Researcher: The target is a DUF2267 domain-containing protein from Rhodococcus: MSAMSLSARVQKLFDAANSAGRTDTAESVAAAVGAALSRTLSRADIQALLDGADTPDNEVLTAVAAHFEAPASYLTGTPEEQADYDAQLDFYFSLTTSQLSTIALRARNANMPSAAVNALTNLINETHEKYGDPNGQDS

The starting nanobody, numbered sequentially rather than by an antibody scheme, is: QVQLVESGGGLVQSGDSLRLSCTASGRSIGYDLMGWYRQAPGKRRELVADIIKKDVTNYADSVKGRFTISRDNTKDTVYLQMNSLKPEDTAVYYCNALHLLRGENYWGKGTQVTVSS

Here is the predicted structure of the unmutated complex.
């Protein structure tokens, strides 16, 4: 799978939060992370991260991940660990861009492995592509 | 971790309305599929309604047209407006939060709704 840059992964976290109705900005994240760490962080520090111009230390990256309710490994971990959380994000995005029936939502649980989450996302996407909207289920 | 606290239950007459509230603390509910379930004595817990966002909702057939689920993420609260209540709506109503990114599932302790004839 393609390797996303750190800045792209951080942008993806912002995108997911905004889709969920949150109003996170570089300024608000800097304030929240700074408060959590008892460190001074500015809007410019988070913007530089988003722009790929500067990479803060892992303490900051961990707090950024926590602010978005993501595992620290999404920003500081291995490509394999990052791919696991990308599966969750891709599933979430498939729901916010389609009118999928609740059957797929009810299959989701904390013990579902990433491969199963990916299969569910693929089914959602194939259904949307084939019919233009979530199709009618037999149920 | 999250805590869900239901409120608004009580004893009412057939035909009355009630509004249940479920407030989350410990994190925001923006990523959650929020739901209301109910369980009558001797019966299995059943889905009443769930909601991702304003226009992405689902209802049990038995409550369609009478119940409305809504959410206010700025207050981390989900609501169930229950109109035209019937004795068969008598149950303990439970709030549920399913985190759509992590798959974590949380339940409230429930609130009793009793509808007398």
């Amino acid at each position: 799978m393609s390797a996303m840059s750190l800045s792209a992964r951080v942008q993806k976290l912002f995108d997911a939060a905004n889709s969920a109705g949150r109003t996170d900005t570089a300024e608000s994240v800097a304030a929240a992370v700074g408060a959590a760490l008892s460190r001074t962080l500015s809007r410019a520090d988070i913007q530089a991260l988003l722009d790929g111009a500067d990479t803060p230390d892992n303490e900051v990256l961990t707090a950024v991940a926590a602010h978005f309710e993501a595992p620290a490994s999404y920003l500081t971990g291995t490509p394999e660990e990052q791919a696991d959380y990308d599966a969750q994000l891709d599933f979430y995005f498939s729901l916010t861009t389609s009118q999928l029936s609740t059957i797929a939502l009810r299959a989701r649980n904390a013990n579902m492995p990433s491969a199963a989450v990916n299969a569910l996302t693929n089914l959602i996407n194939e259904t949307h592509e084939k019919y233009g909207d979530p199709n009618g289920q037999d149920s | 971790q999250v805590q869900l606290v239901e409120s608004g239950g009580g004893l009412v007459q057939s035909g009355d309305s009630l509004r249940l509230s479920c407030t989350a603390s410990g994190r925001s509910i923006g990523y959650d599929l929020m739901g209301w379930y109910r369980q009558a004595p001797g019966k299995r817990r059943e889905l009443v309604a769930d909601i991702i966002k304003k226009d992405v909702t689902n209802y049990a057939d038995s409550v369609k047209g009478r119940f409305t689920i809504s959410r206010d993420n700025t207050k981390d609260t989900v609501y169930l407006q229950m109109n035209s209540l019937k004795p068969e709506d008598t149950a303990v109503y439970y709030c549920n939060a399913l985190h759509l990114l992590r798959g974590e599932n949380y339940w409230g302790k429930g609130t009793q709704v009793t509808v007398s004839s």

Modeller: Every structure and outcome here is a computed prediction, with no measurement of binding behind it.

Researcher: What does Y31->H do in the binder's CDR1?

Modeller: Y31 has no contacts we can trust, because the starting design lacks a reliable pose. The variant scores below the start and is also unplaced, so contacts cannot explain the difference. The start remains the working design.

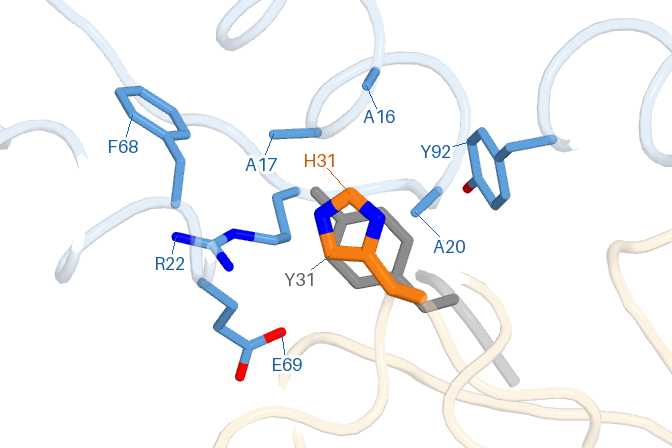
Y31->H near target A16, A17, A20 and Y92, with the old side chain gray, the new one orange and target residues blue. In every panel, a dashed line is a polar contact in that particular model; some don't hold up in repeat predictions, and the text doesn't count them.

Researcher: How about L100->F with L101->R, in CDR3?

Modeller: Neither leucine has a known partner on the target. With both replaced, the modelled interface improves, and this becomes the working design. A credible pose appears: binder F100 rests against target Q88 and Y92, with a backbone hydrogen bond to R108, while binder R101 lies along target Y85 and Q88. An aromatic ring and a long, polar-tipped chain plausibly suit this partly aromatic, partly polar helix, though neither edit can be credited alone.

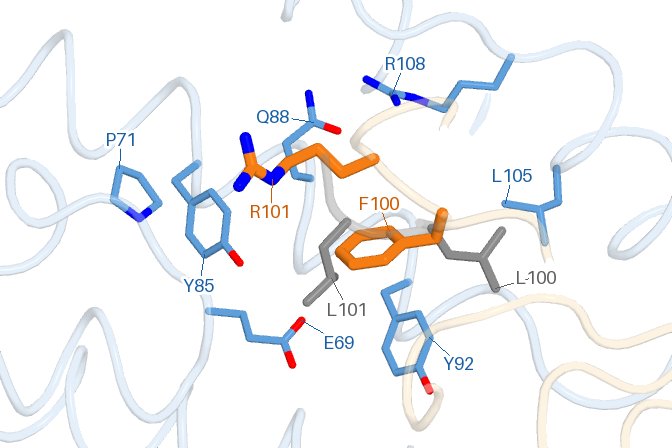
L100->F and L101->R beside target Y85, Q88, Y92 and R108.

Researcher: With that pair in place, what about Y31->S?

Modeller: Binder Y31 now nestles among target A16, A17, A20, E69 and Y92, and hydrogen-bonds to the A17 backbone. The variant is far inferior by the score and loses its dependable pose. Serine keeps a hydroxyl but is probably too short to cover the alanines or reach that backbone.

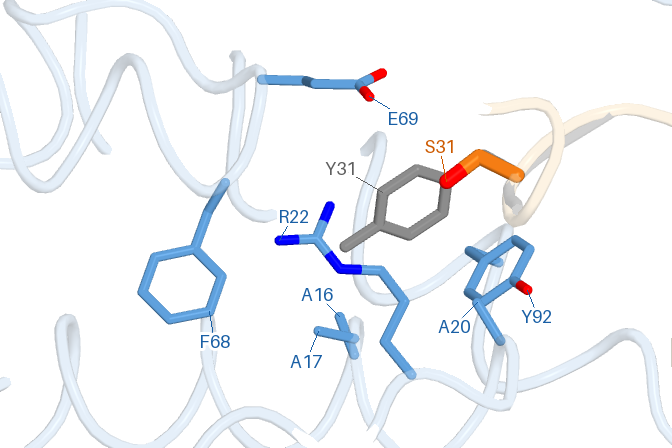
Y31->S laid onto the earlier design's pose, near target A16, A17, A20 and E69.

Researcher: And the longer, charged option, Y31->E?

Modeller: It replaces the same ring between the target's alanines, E69 and Y92. The modelled interface deteriorates sharply, leaving no trustworthy placement. Glutamate would put a negative charge near target E69 and a largely nonpolar patch. Taken with histidine and serine, this suggests a need for tyrosine's size and reach.

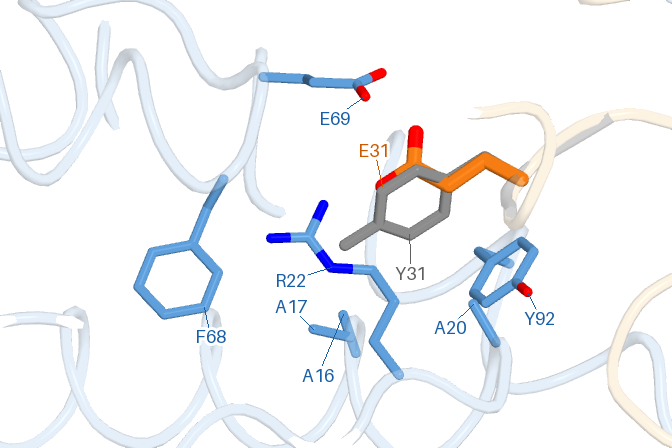
Y31->E laid onto the earlier design's pose, near target A17, A20, E69 and Y92.

Researcher: In CDR2, what comes of I52->L with K54->N?

Modeller: Binder I52 sits against target Y92 and L105, while K54 has no consistent partner. The pair scores far below the working design, and the pose becomes uncertain. Reshaping a hydrophobic contact could be responsible, but this variant cannot separate that from the loss of lysine.

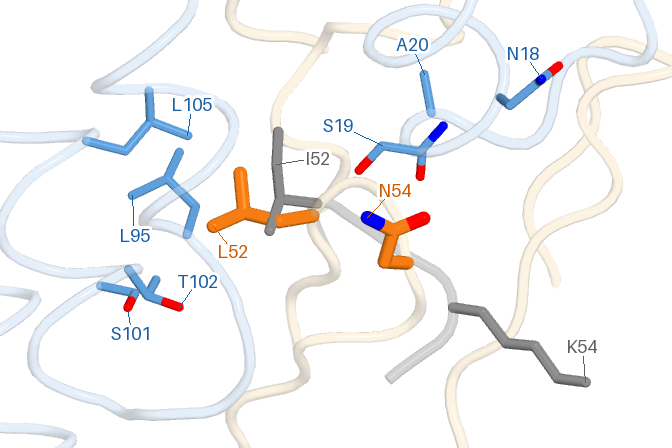
I52->L and K54->N laid onto the earlier design's pose, near target S19, A20, L95 and L105.

Researcher: What about L33->Y in CDR1, together with D55->N in CDR2?

Modeller: Binder L33 meets target T102, L105 and R106, and D55 makes no lasting contact. By the score, this variant is much inferior, with no convincing pose. Tyrosine may be too bulky where leucine fits against the helix, although the lost charge at 55 could also matter.

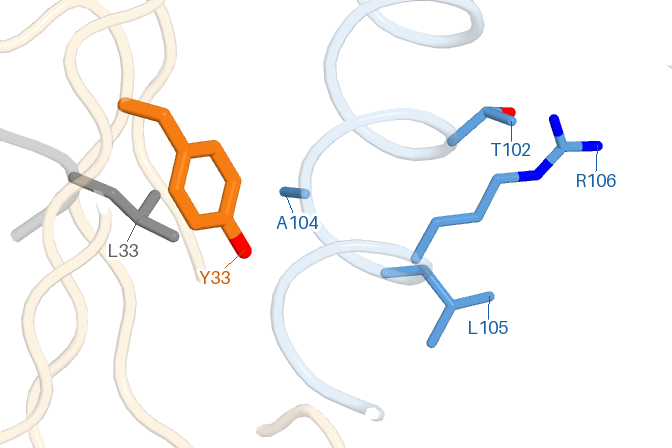
L33->Y beside target T102, L105 and R106.

Researcher: How does the binder take G30->Q with D55->Y?

Modeller: G30 only grazes target A20 and Y92, and D55 again has no regular partner. The modelled interface deteriorates badly, and the nanobody can no longer be placed reliably. Such sparse contacts explain little. Glycine may allow a loop shape that glutamine disfavors, or tyrosine may disturb CDR2.

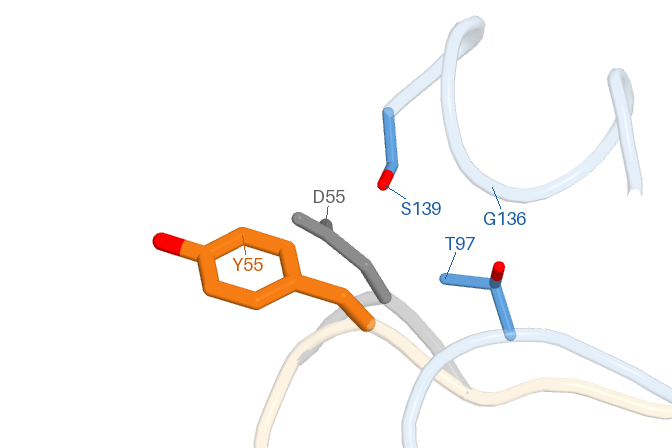
D55->Y laid onto the earlier design's pose, near target T97, G136 and S139.

Researcher: What does I52->V do on its own?

Modeller: It trims one carbon from the side chain touching target Y92 and L105. The result falls far below the working design, without a secure pose. Valine keeps isoleucine's branching next to the backbone, so the missing reach is the likely cost.

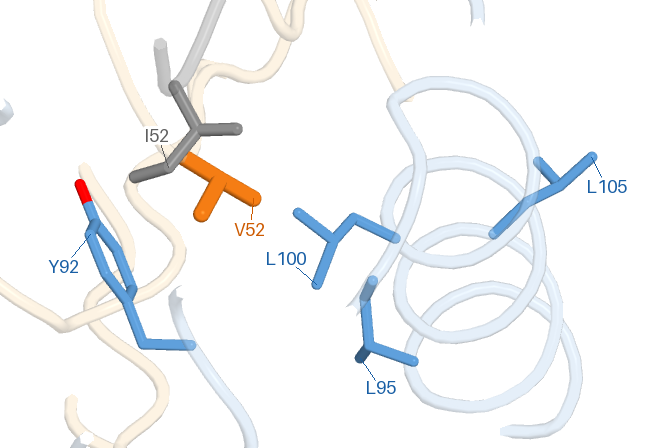
I52->V beside target Y92, L95 and L105.

Researcher: And D50->I in CDR2, paired with F100->H?

Modeller: Binder D50 touches target T102 and forms a salt bridge with R106, while F100 leans on target Q88 and Y92. This variant is greatly inferior by the score, and its placement is unresolved. Isoleucine cannot pair with arginine's charge, and histidine offers a smaller, more polar ring, so either edit could be to blame.

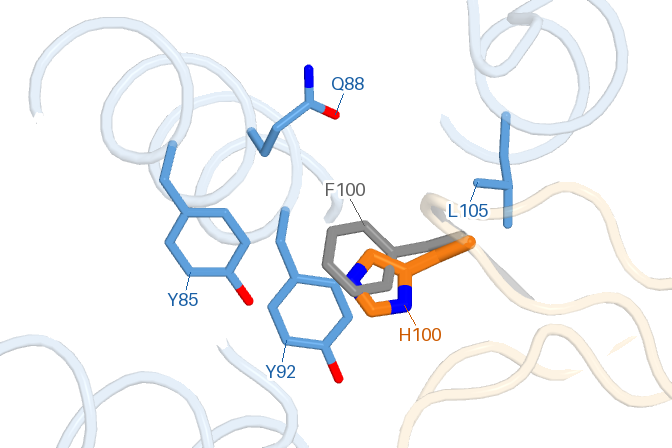
F100->H laid onto the earlier design's pose, near target Y85, Q88, Y92 and L105.

Researcher: Suppose the edits are D50->M, D55->Q and F100->M?

Modeller: These replace the binder's partner for target R106, the unengaged D55, and the ring against target Q88 and Y92. The combination scores well below the working design and yields no reliable pose. Methionine supplies neither a charge nor a flat aromatic face. That fits the previous variant, but positions 50 and 100 have again changed together.

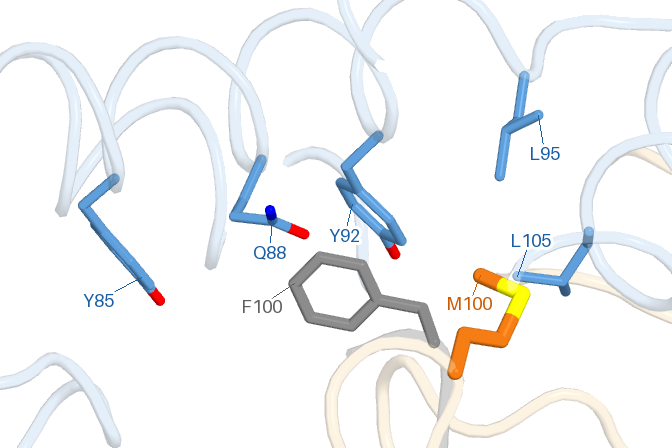
F100->M laid onto the earlier design's pose, near target Q88, Y92, L95 and L105.

Researcher: What about I52->L with K54 left alone?

Modeller: Only the branching changes in the residue against target Y92 and L105. The modelled interface deteriorates severely, with no pose to rely on. This edit is therefore damaging without K54->N. Since leucine and isoleucine have the same volume, shape seems to matter as well as reach.

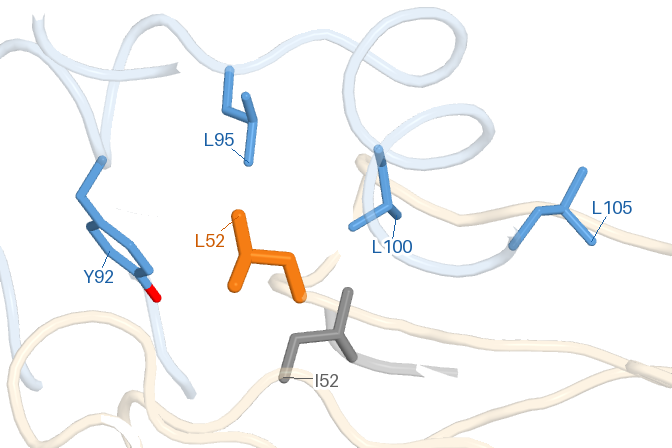
I52->L beside target Y92, L95 and L105.

Researcher: And a large aromatic there, I52->W?

Modeller: Tryptophan takes over from the isoleucine touching target Y92 and L105. It scores far lower, again without a settled pose. The ring probably crowds the site. With smaller, rearranged and larger side chains all faring poorly, this looks like a close fit for isoleucine.

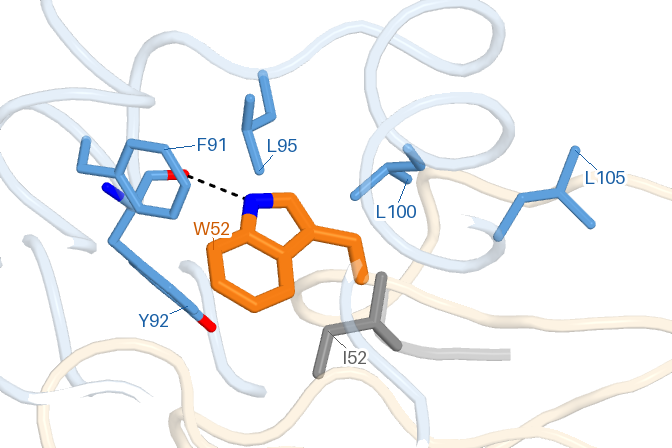
I52->W beside target F91, Y92, L95 and L105.

Researcher: Back in CDR3, what does L98->I do?

Modeller: Binder L98 has no persistent contact with the target. The variant is superior by the score and becomes the working design. I98 now packs against target R106, perhaps because its branching presents a nonpolar surface to the arginine's stem.

Contacts shift elsewhere too. Binder K53 trades a hydrogen bond to target S19 for one to the F93 backbone. Binder K54 gains a backbone-to-backbone bond with target S19 and touches G21, while binder Y31 loses its bond to target A17. The gain may thus partly reflect a resettling of the whole nanobody.

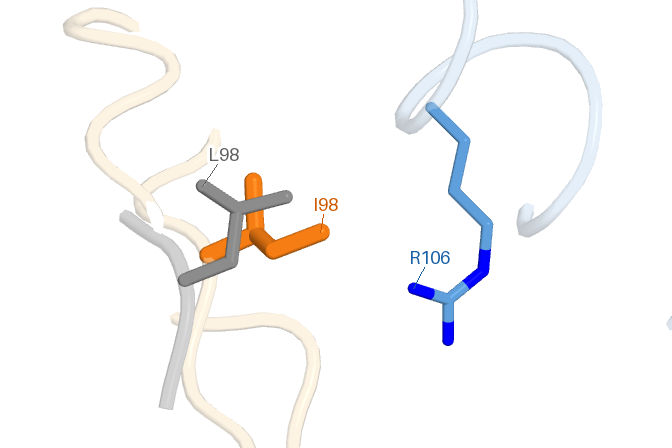
L98->I beside target R106.

Researcher: What happens with V56->H and N58->S in CDR2, plus N96->E in CDR3?

Modeller: Binder V56 lies against target T96 and T97, N58 against target S98, and N96 just brushes target R106. The modelled interface improves greatly, so all three edits enter the working design. Binder E96 forms a salt bridge with target R106, H56 contacts target T96, and S58 only skims target T97 and N135.

Binder D50 and I52 also gain contacts with target T97 and T96, respectively. Binder T57 adds a backbone hydrogen bond to target T97, while K53 stops packing on target L95. The new charge pair is an appealing explanation, but a closer fit of CDR2 could contribute, and no edit is isolated.

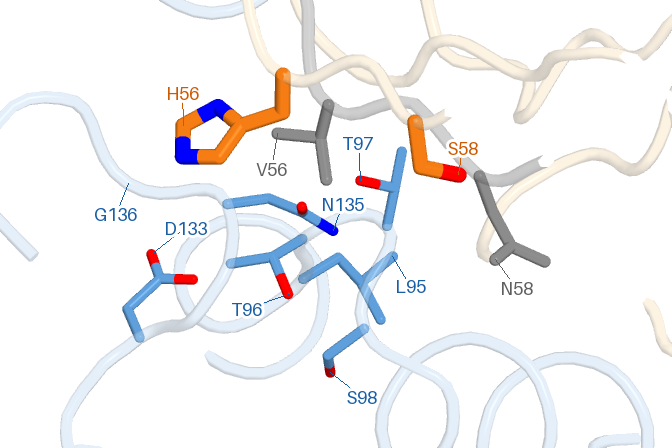
V56->H and N58->S near target T96, T97, S98 and N135.

Researcher: And R101->T with G103->A, in CDR3?

Modeller: Binder R101 runs along target Y85 and Q88, hydrogen-bonding to Q88 and, through its backbone, to R108. G103 lightly touches target L105 and R108. This pair scores far below the working design, and confidence in the pose is lost. Threonine probably cannot span arginine's contacts, and alanine may restrict the loop, but their effects cannot be separated.

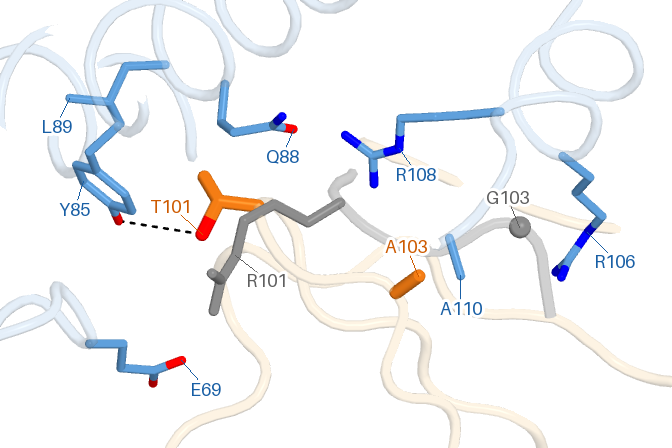
R101->T and G103->A near target Y85, Q88, R106 and R108.

Researcher: Which design comes out best overall?

Modeller: The one carrying V56->H, N58->S, N96->E, L98->I, L100->F and L101->R. It scores far above the start and has a confidently predicted interface: QVQLVESGGGLVQSGDSLRLSCTASGRSIGYDLMGWYRQAPGKRRELVADIIKKDHTSYADSVKGRFTISRDNTKDTVYLQMNSLKPEDTAVYYCEAIHFRRGENYWGKGTQVTVSS

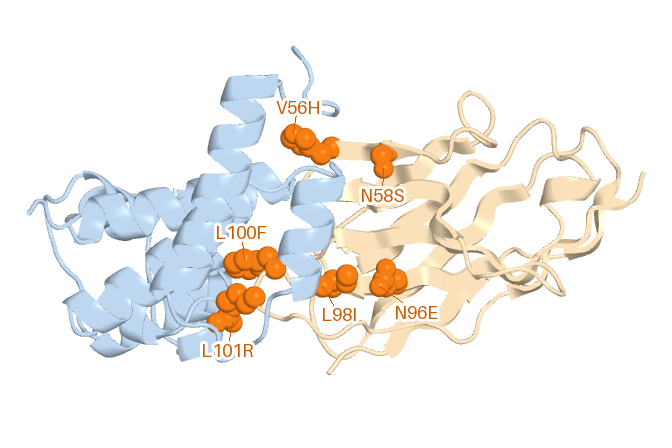
The final complex, with the target pale blue, the binder pale orange and side chains that differ from the start as orange spheres.

Researcher: So what does this target want from a binder?

Modeller: The predictions favor closely fitted nonpolar side chains with polar partners around them. The clearest evidence comes from single edits: tyrosine at binder position 31, against the target's alanines, E69 and Y92; isoleucine at 52, finally against target L95 and T96; and isoleucine at 98, against target L105 and R106.

With support only from combined edits, they favor binder L33 on target T102 and L105, an aromatic F100 on target Q88 and Y92, and a long R101 along target Y85 and Q88. They also favor acidic side chains near target R106, which pairs with binder D50 earlier and E96 in the final model. That model has further hydrogen bonds from the binder's framework Y37 to target R106, and from binder K53 to the target backbone at Y92, F93 and L95.

The predictions argue against shrinking or charging binder position 31, and against even conservative swaps at 52. More tentatively, they discourage adding bulk at 33, removing the acid at 50, giving up phenylalanine at 100, shortening 101, or replacing the glycines at 30 and 103.